# Designing a minibinder against staphylococcal PtpB

The target is the low molecular weight protein-tyrosine-phosphatase PtpB from Staphylococcus.

Target sequence: MRIIFVCTGNTCRSPMAESIAKHLLPEHQIESRGLFAVSQQTISKHAQTILEKHHLELPTNAQPFTKDDLTADLILTMTQEHLGLLIQSFGSYPQMDTLSHFVQETGDIKDPYGLALDVYEETYQQLARKINKIVKDKLV

Starting binder sequence: SVIEEVRRFMAERFPAQKLPPEEQKRVFRRALRRMKGSRRARRRAYRLIRRHARHDPVAAEVIDEELAQ

Backbone model:
Amino acid sequence: MRIIFVCTGNTCRSPMAESIAKHLLPEHQIESRGLFAVSQQTISKHAQTILEKHHLELPTNAQPFTKDDLTADLILTMTQEHLGLLIQSFGSYPQMDTLSHFVQETGDIKDPYGLALDVYEETYQQLARKINKIVKDKLV
Amino acid sequence: SVIEEVRRFMAERFPAQKLPPEEQKRVFRRALRRMKGSRRARRRAYRLIRRHARHDPVAAEVIDEELAQ
């Protein structure tokens, strides 16, 4: 499957989600995008530090979500606000959801932007737990 | 669309971050004032940018000035 994680800038939350999911789903095509991303912007230093601490490969630089990404099998946003903006700009499609709702949970992914490293670790743990549910409950 | 106007601003902001703060402010003001759409749509874009760039004091100052009008 081709799975795309979406946040605002593609420098904090969705890059961490990409790296986690690539590790847990190595046979799938995992990508991330940002609604407001500047192409080729590097990911947050705190996000890099957290991913390296957990022995994960760093994802590619930031990329904007475009209509070409609508061909993905699954498009998972970090928040309800991101999902609303995505639908407003590109239309509503059945493969679009929030990560949380897709795994039958509530709660948006915490935004660590501009906060301390331990907040990035908390966000990482939230992402890892929810993405692991994709592996256990939704795809296998 | 609001997202396209926000992206256009971010594309100008990223390279402008190399400039001195007063030059950055001039770039940001110009970019905000050139946004297309209704007043309501432009102000929504300003608020989205303000939230996204909340830890950039130069951008925050300029956006707050434009929102105050």

All structures and binding outcomes here are computed predictions, with no affinity measurements behind them.

Trial 1. The starting design is the first reference, the running best against which a change is judged. K36R alters a binder loop lysine that has no stable contact with the target. The change is predicted to be tolerated, without benefit, and is not kept. Arginine finds no lasting partner either, so the swap probably just exchanges one positive charge for another outside the interface.

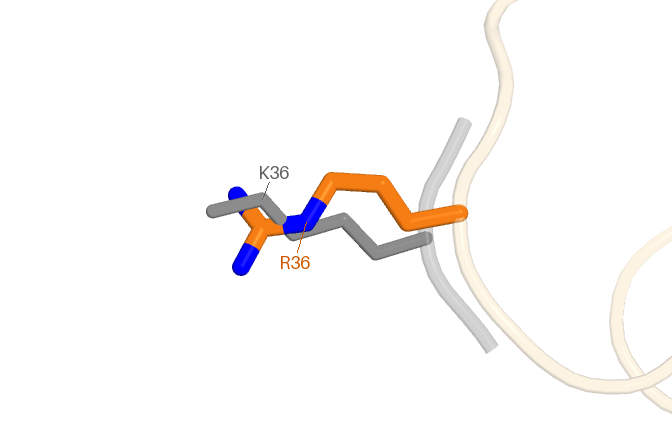
K36R, with the old side chain gray and the new one orange; target residues, blue when shown, are too distant to appear. These views use one predicted model apiece and draw its polar contacts as dashes; only those that persist from model to model count as bonds in the text.

Trial 2. V6I+R7Q changes the binder's first helix, where Val6 rests against target Phe36 and Arg7 hydrogen-bonds to the backbone of target Leu35 and Phe65. The modelled interface improves greatly, and this design becomes the reference. Ile6 stays on Phe36, while Gln7 keeps the backbone bonds and also meets target Pro64. Elsewhere, binder Ser1 now touches target Ser89, and binder Met10 reaches target Phe36. Isoleucine's extra carbon may fill space beside the ring, and glutamine may make the same bonds with a shorter, neutral side chain, but neither change can be credited alone.

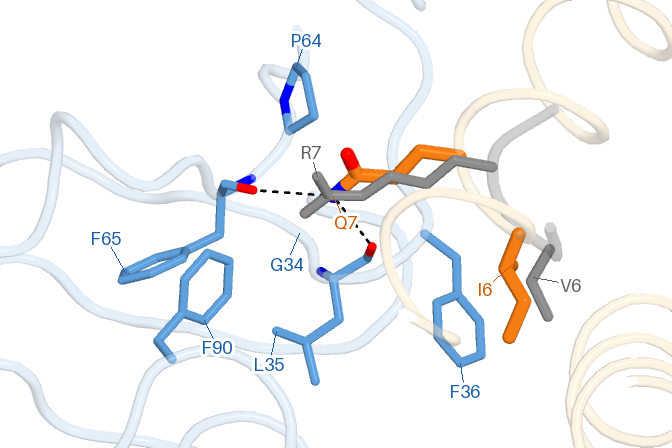
V6I+R7Q, with target residues including Leu35, Phe36, Pro64 and Phe65.

Trial 3. A41E replaces an alanine in the binder's third helix that does not engage the target. The calculation is indifferent, and the reference stands. Glu41 also forms no persistent contact, which likely explains why its charge matters little.

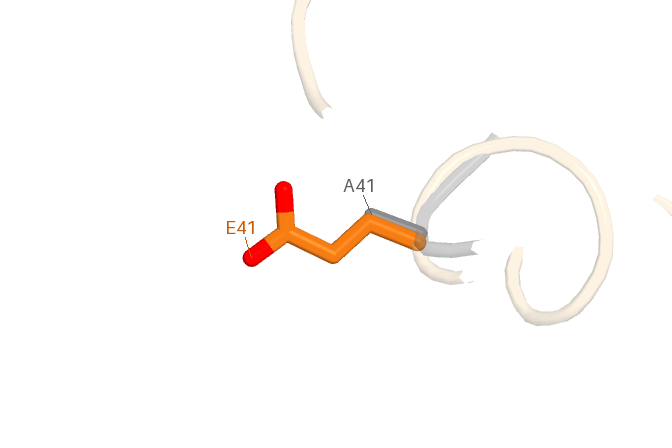
A41E, with no target residue near enough to draw.

Trial 4. K36R is now applied to the reference carrying Ile6 and Gln7, in which binder Lys36 still lacks a target partner. The modelled interface is essentially unchanged, so lysine stays. Arg36 again makes no lasting contact.

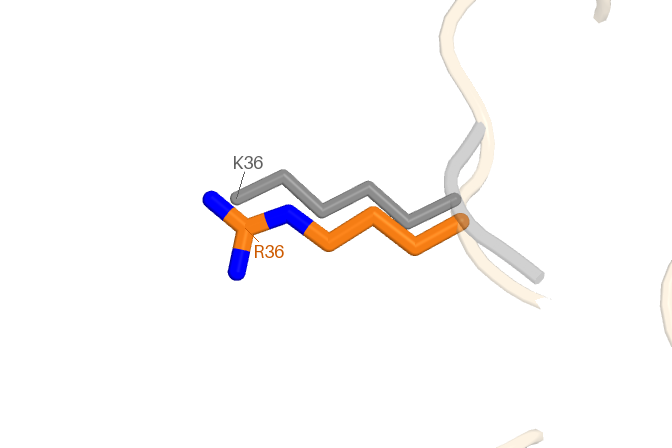
K36R in the binder loop, with no target residue in range.

Trial 5. I3P+L48I alters binder Ile3, which lies against target Leu35, Leu85 and Ser89, and binder Leu48, which touches target Phe36. The pair is predicted to be severely damaging and is dropped. The variant cannot be placed reliably on the target, so its contacts are unknown. Proline may disturb the start of the first helix, and isoleucine, branched near the backbone, may fit poorly at position 48. Either or both could be responsible.

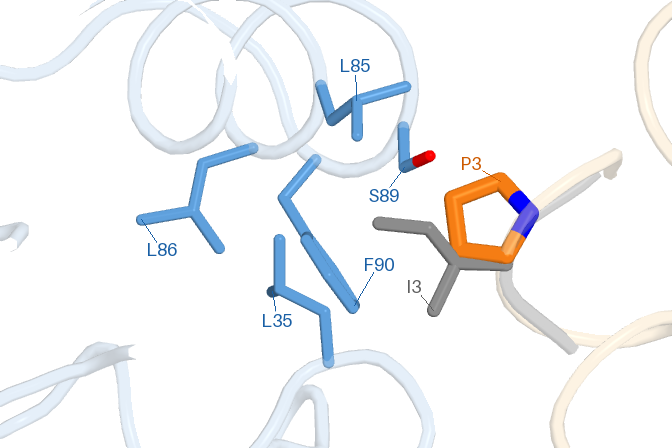
I3P, with the variant laid onto the earlier design's pose, beside target Leu35, Leu85, Leu86, Ser89 and Phe90.

Trial 6. L48R puts a charged side chain where binder Leu48 meets target Phe36. The calculation disfavors it, and leucine is retained. Arg48 touches target Phe36 and Leu85, but the hydrogen bond from binder Arg44 to target Gln88 disappears. That loss may contribute, as may the cost of placing a charge against nonpolar side chains.

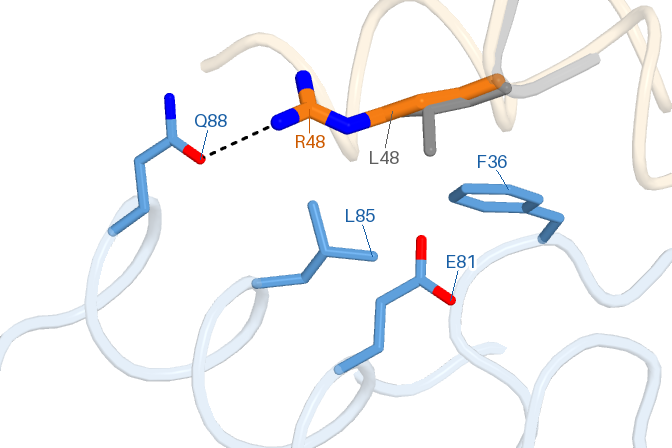
L48R among target Phe36, Glu81, Leu85 and Gln88.

Trial 7. H52S shortens binder His52, which sits against target Thr8 and Phe36. The prediction hardly moves, leaving the reference in place. Ser52 gives up Thr8 but still touches Phe36, suggesting that the histidine ring and its Thr8 contact are dispensable.

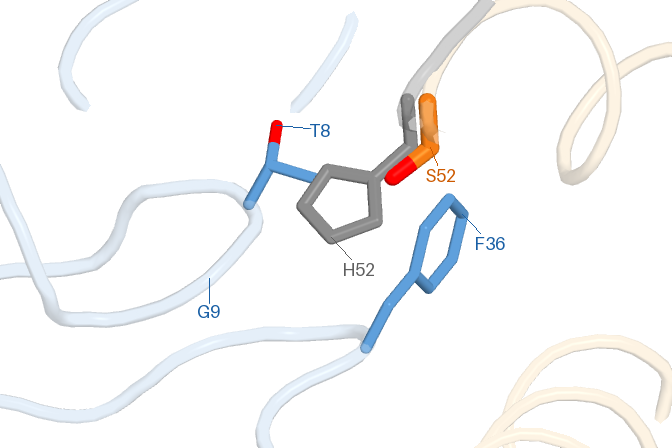
H52S near target Thr8, Gly9 and Phe36.

Trial 8. M10E introduces an acid in place of binder Met10, which leans on target Phe36. It is predicted to be tolerated but brings no gain, so methionine stays. Glu10 only grazes target Phe36 and Val38. The methionine contact therefore seems to contribute little in this design.

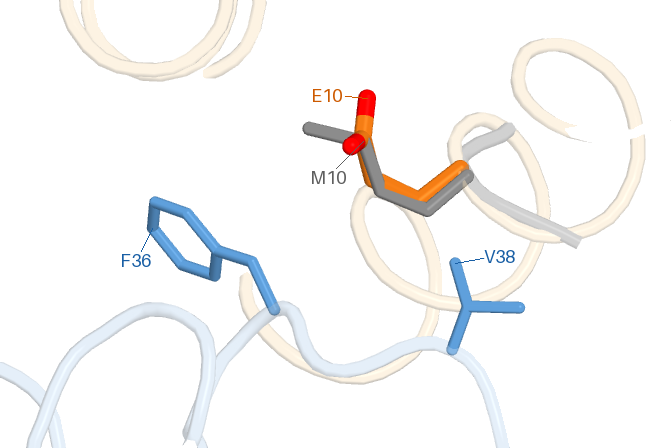
M10E beside target Phe36 and Val38.

Trial 9. F14G+A41E removes the ring of binder Phe14, which covers target Val38 and Gln41, and replaces binder Ala41, which has no target partner. The modelled interface deteriorates, and neither change is kept. Gly14 scarcely reaches Val38, and Glu41 remains unengaged. Since A41E alone is neutral on this same reference, F14G is the likelier cause, perhaps through lost packing or a more flexible helix.

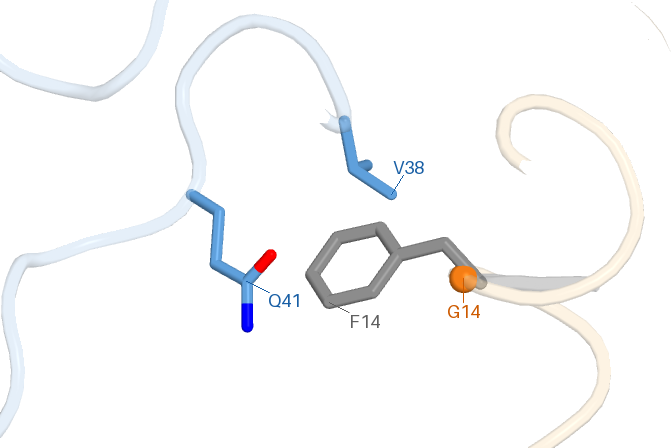
F14G opposite target Val38 and Gln41.

Trial 10. I6N substitutes a polar amide for binder Ile6, a neighbor of target Phe36. This change is strongly disfavored by the calculation and is discarded. No dependable bound arrangement emerges. Valine and isoleucine both sit against the aromatic ring, so the result suggests that position 6 needs a nonpolar surface, although asparagine's weak preference for helices may also matter.

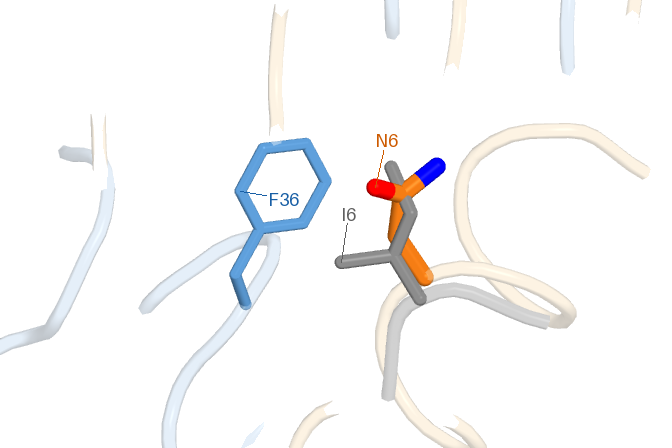
I6N next to target Phe36.

Trial 11. I3V trims a carbon from binder Ile3, which contacts target Leu35, Leu85 and Ser89. The variant comes out about level with the reference, which is retained. Val3 preserves those contacts, adds target Phe90 and hydrogen-bonds through its backbone to Ser89. A smaller branched hydrophobe apparently serves equally well, and additional contacts need not mean stronger predicted binding.

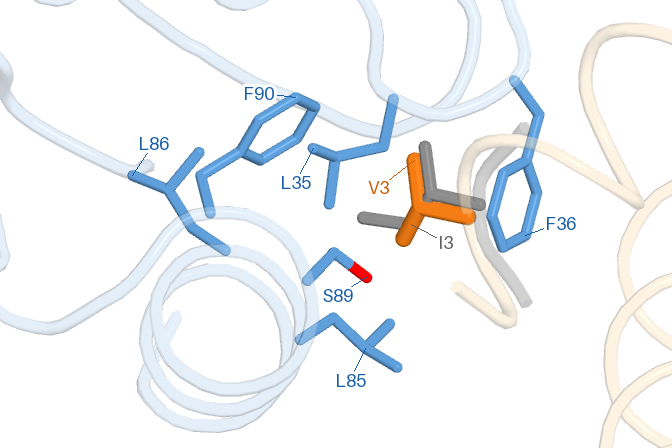
I3V, with target residues including Leu35, Leu85, Ser89 and Phe90.

Trial 12. F14N exchanges the binder ring lying on target Val38 and Gln41 for a small amide. The change is predicted to be damaging, so Phe14 remains. Asn14 holds on to Val38 but loses Gln41. Together with trial 9, this suggests that the present reference benefits from a broad side chain spanning both residues.

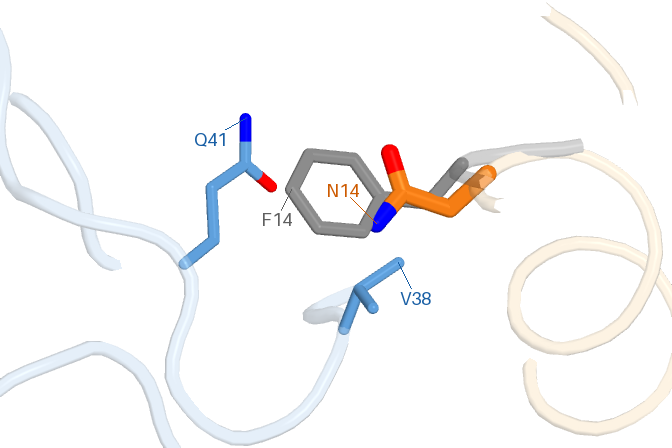
F14N facing target Val38 and Gln41.

Trial 13. R51L places leucine at binder Arg51, which forms a salt bridge with target Glu81. The calculation disfavors the variant, and it is set aside. Leu51 makes no sustained contact with the target. Being shorter and uncharged, it cannot pair with the carboxylate, which is the probable source of the penalty.

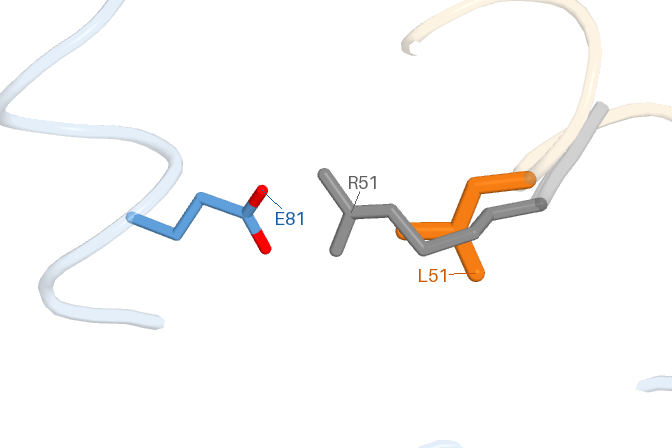
R51L and target Glu81.

Trial 14. L48Y brings an aromatic ring to binder position 48, where leucine touches target Phe36. With tyrosine, the modelled interface deteriorates, and the reference holds. Tyr48 reaches target Glu81 and Leu85 as well as Phe36, so contacts alone do not explain the result. Like arginine, tyrosine may be too large or too polar for this spot.

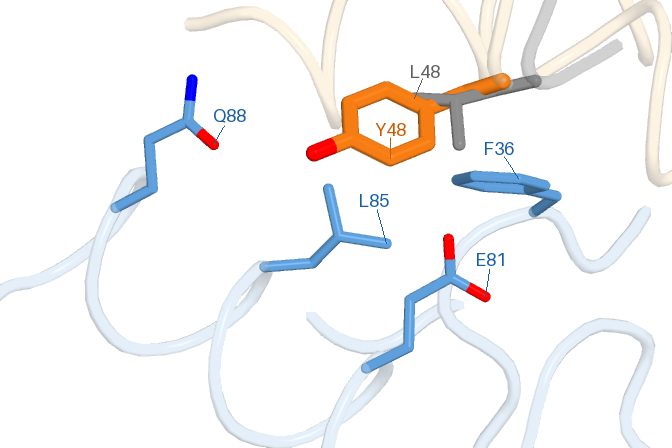
L48Y among target Phe36, Glu81, Leu85 and Gln88.

Trial 15. A53L enlarges binder Ala53, a loop residue without a regular target contact. The change is predicted to be advantageous and is carried into a new reference. Leu53 does not engage the target either, but binder Met10 gains a contact with target Val38. The benefit may be indirect, perhaps from altered packing within the binder.

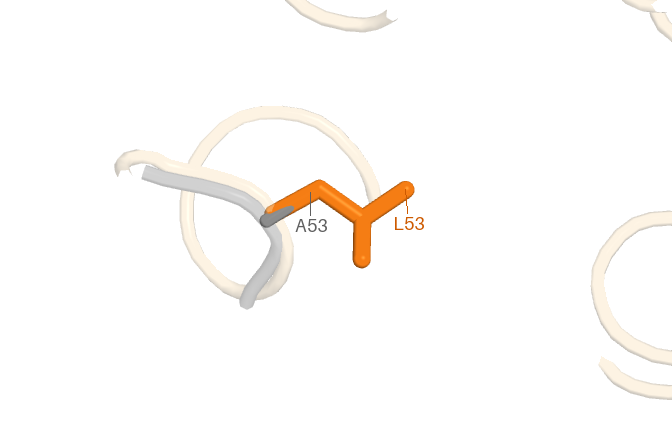
A53L, with no target residue close enough to show.

Trial 16. R13Y replaces binder Arg13, a first-helix residue with no consistent target partner. It is favored by the calculation, and the reference now includes Tyr13. The tyrosine forms no stable target contact, and binder Met10 loses touch with target Phe36. These contacts do not account for the gain; an effect on the binder's own structure is one possibility.

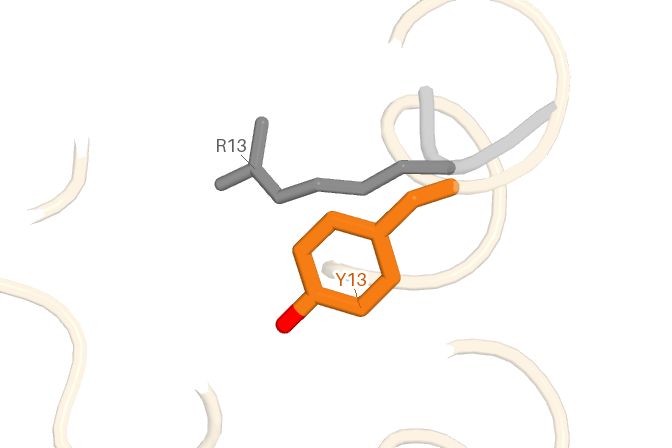
R13Y, with no target residue within drawing distance.

Trial 17. F14G is tested alone on the reference carrying Tyr13 and Leu53, where binder Phe14 still lies across target Val38 and Gln41. It is predicted to be tolerated, with no advantage, and is not adopted. Gly14 merely brushes Val38, while binder Met10 regains target Phe36. That contact may offset the missing ring, and the contrast with trial 9 suggests that the value of Phe14 depends on the surrounding sequence.

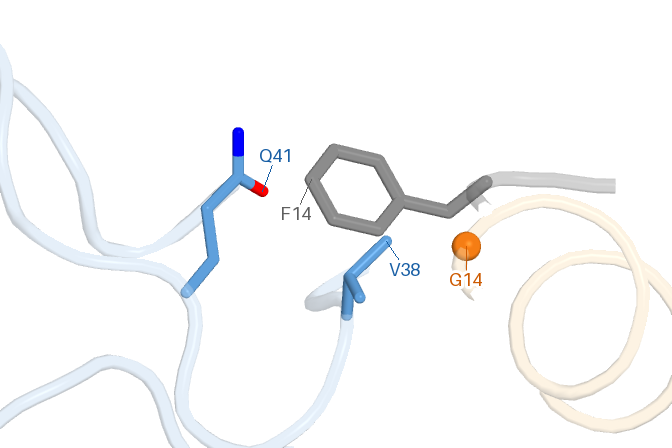
F14G beside target Val38 and Gln41.

The best design overall is the reference from trial 16, carrying V6I+R7Q+R13Y+A53L. The calculation strongly favors it over the start and models its interface with confidence.

Final binder sequence: SVIEEIQRFMAEYFPAQKLPPEEQKRVFRRALRRMKGSRRARRRAYRLIRRHLRHDPVAAEVIDEELAQ

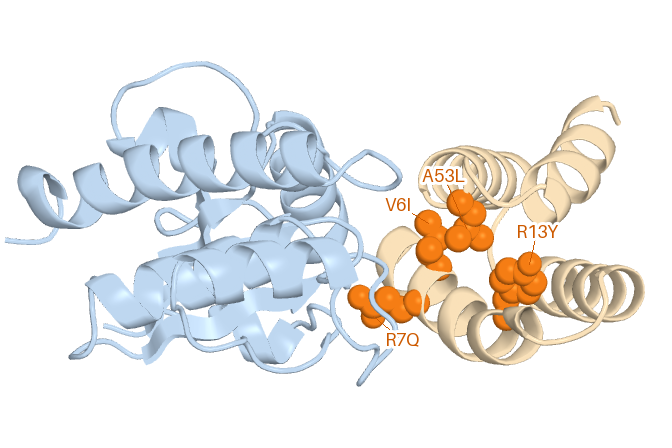
The final complex, with the target pale blue, the binder pale orange and the side chains that differ from the start as orange spheres.

Against PtpB, the predictions favor medium-sized nonpolar side chains over target Leu35, Phe36 and Leu85: isoleucine or valine at binder position 3, isoleucine at 6 and leucine at 48. Around this patch, the preferred design places polar partners. Binder Gln7, favored together with Ile6, bonds to the backbone of target Leu35 and Phe65, and binder Arg51 pairs with target Glu81. The final model also links binder Arg44 to target Gln88, binder Arg54 to target Asp111 and binder His55 to target Tyr113, though no trial changes these residues.

Phenylalanine at binder position 14 is the safer choice for covering target Val38 and Gln41, although glycine is tolerated once Tyr13 and Leu53 are present. Those two binder residues are favored despite lacking stable target contacts, while binder positions 10, 36, 41 and 52 accept the substitutions tried. In the binder, the predictions argue against asparagine at 6 or 14, arginine or tyrosine at 48, losing the salt bridge at 51, and combining proline at 3 with isoleucine at 48.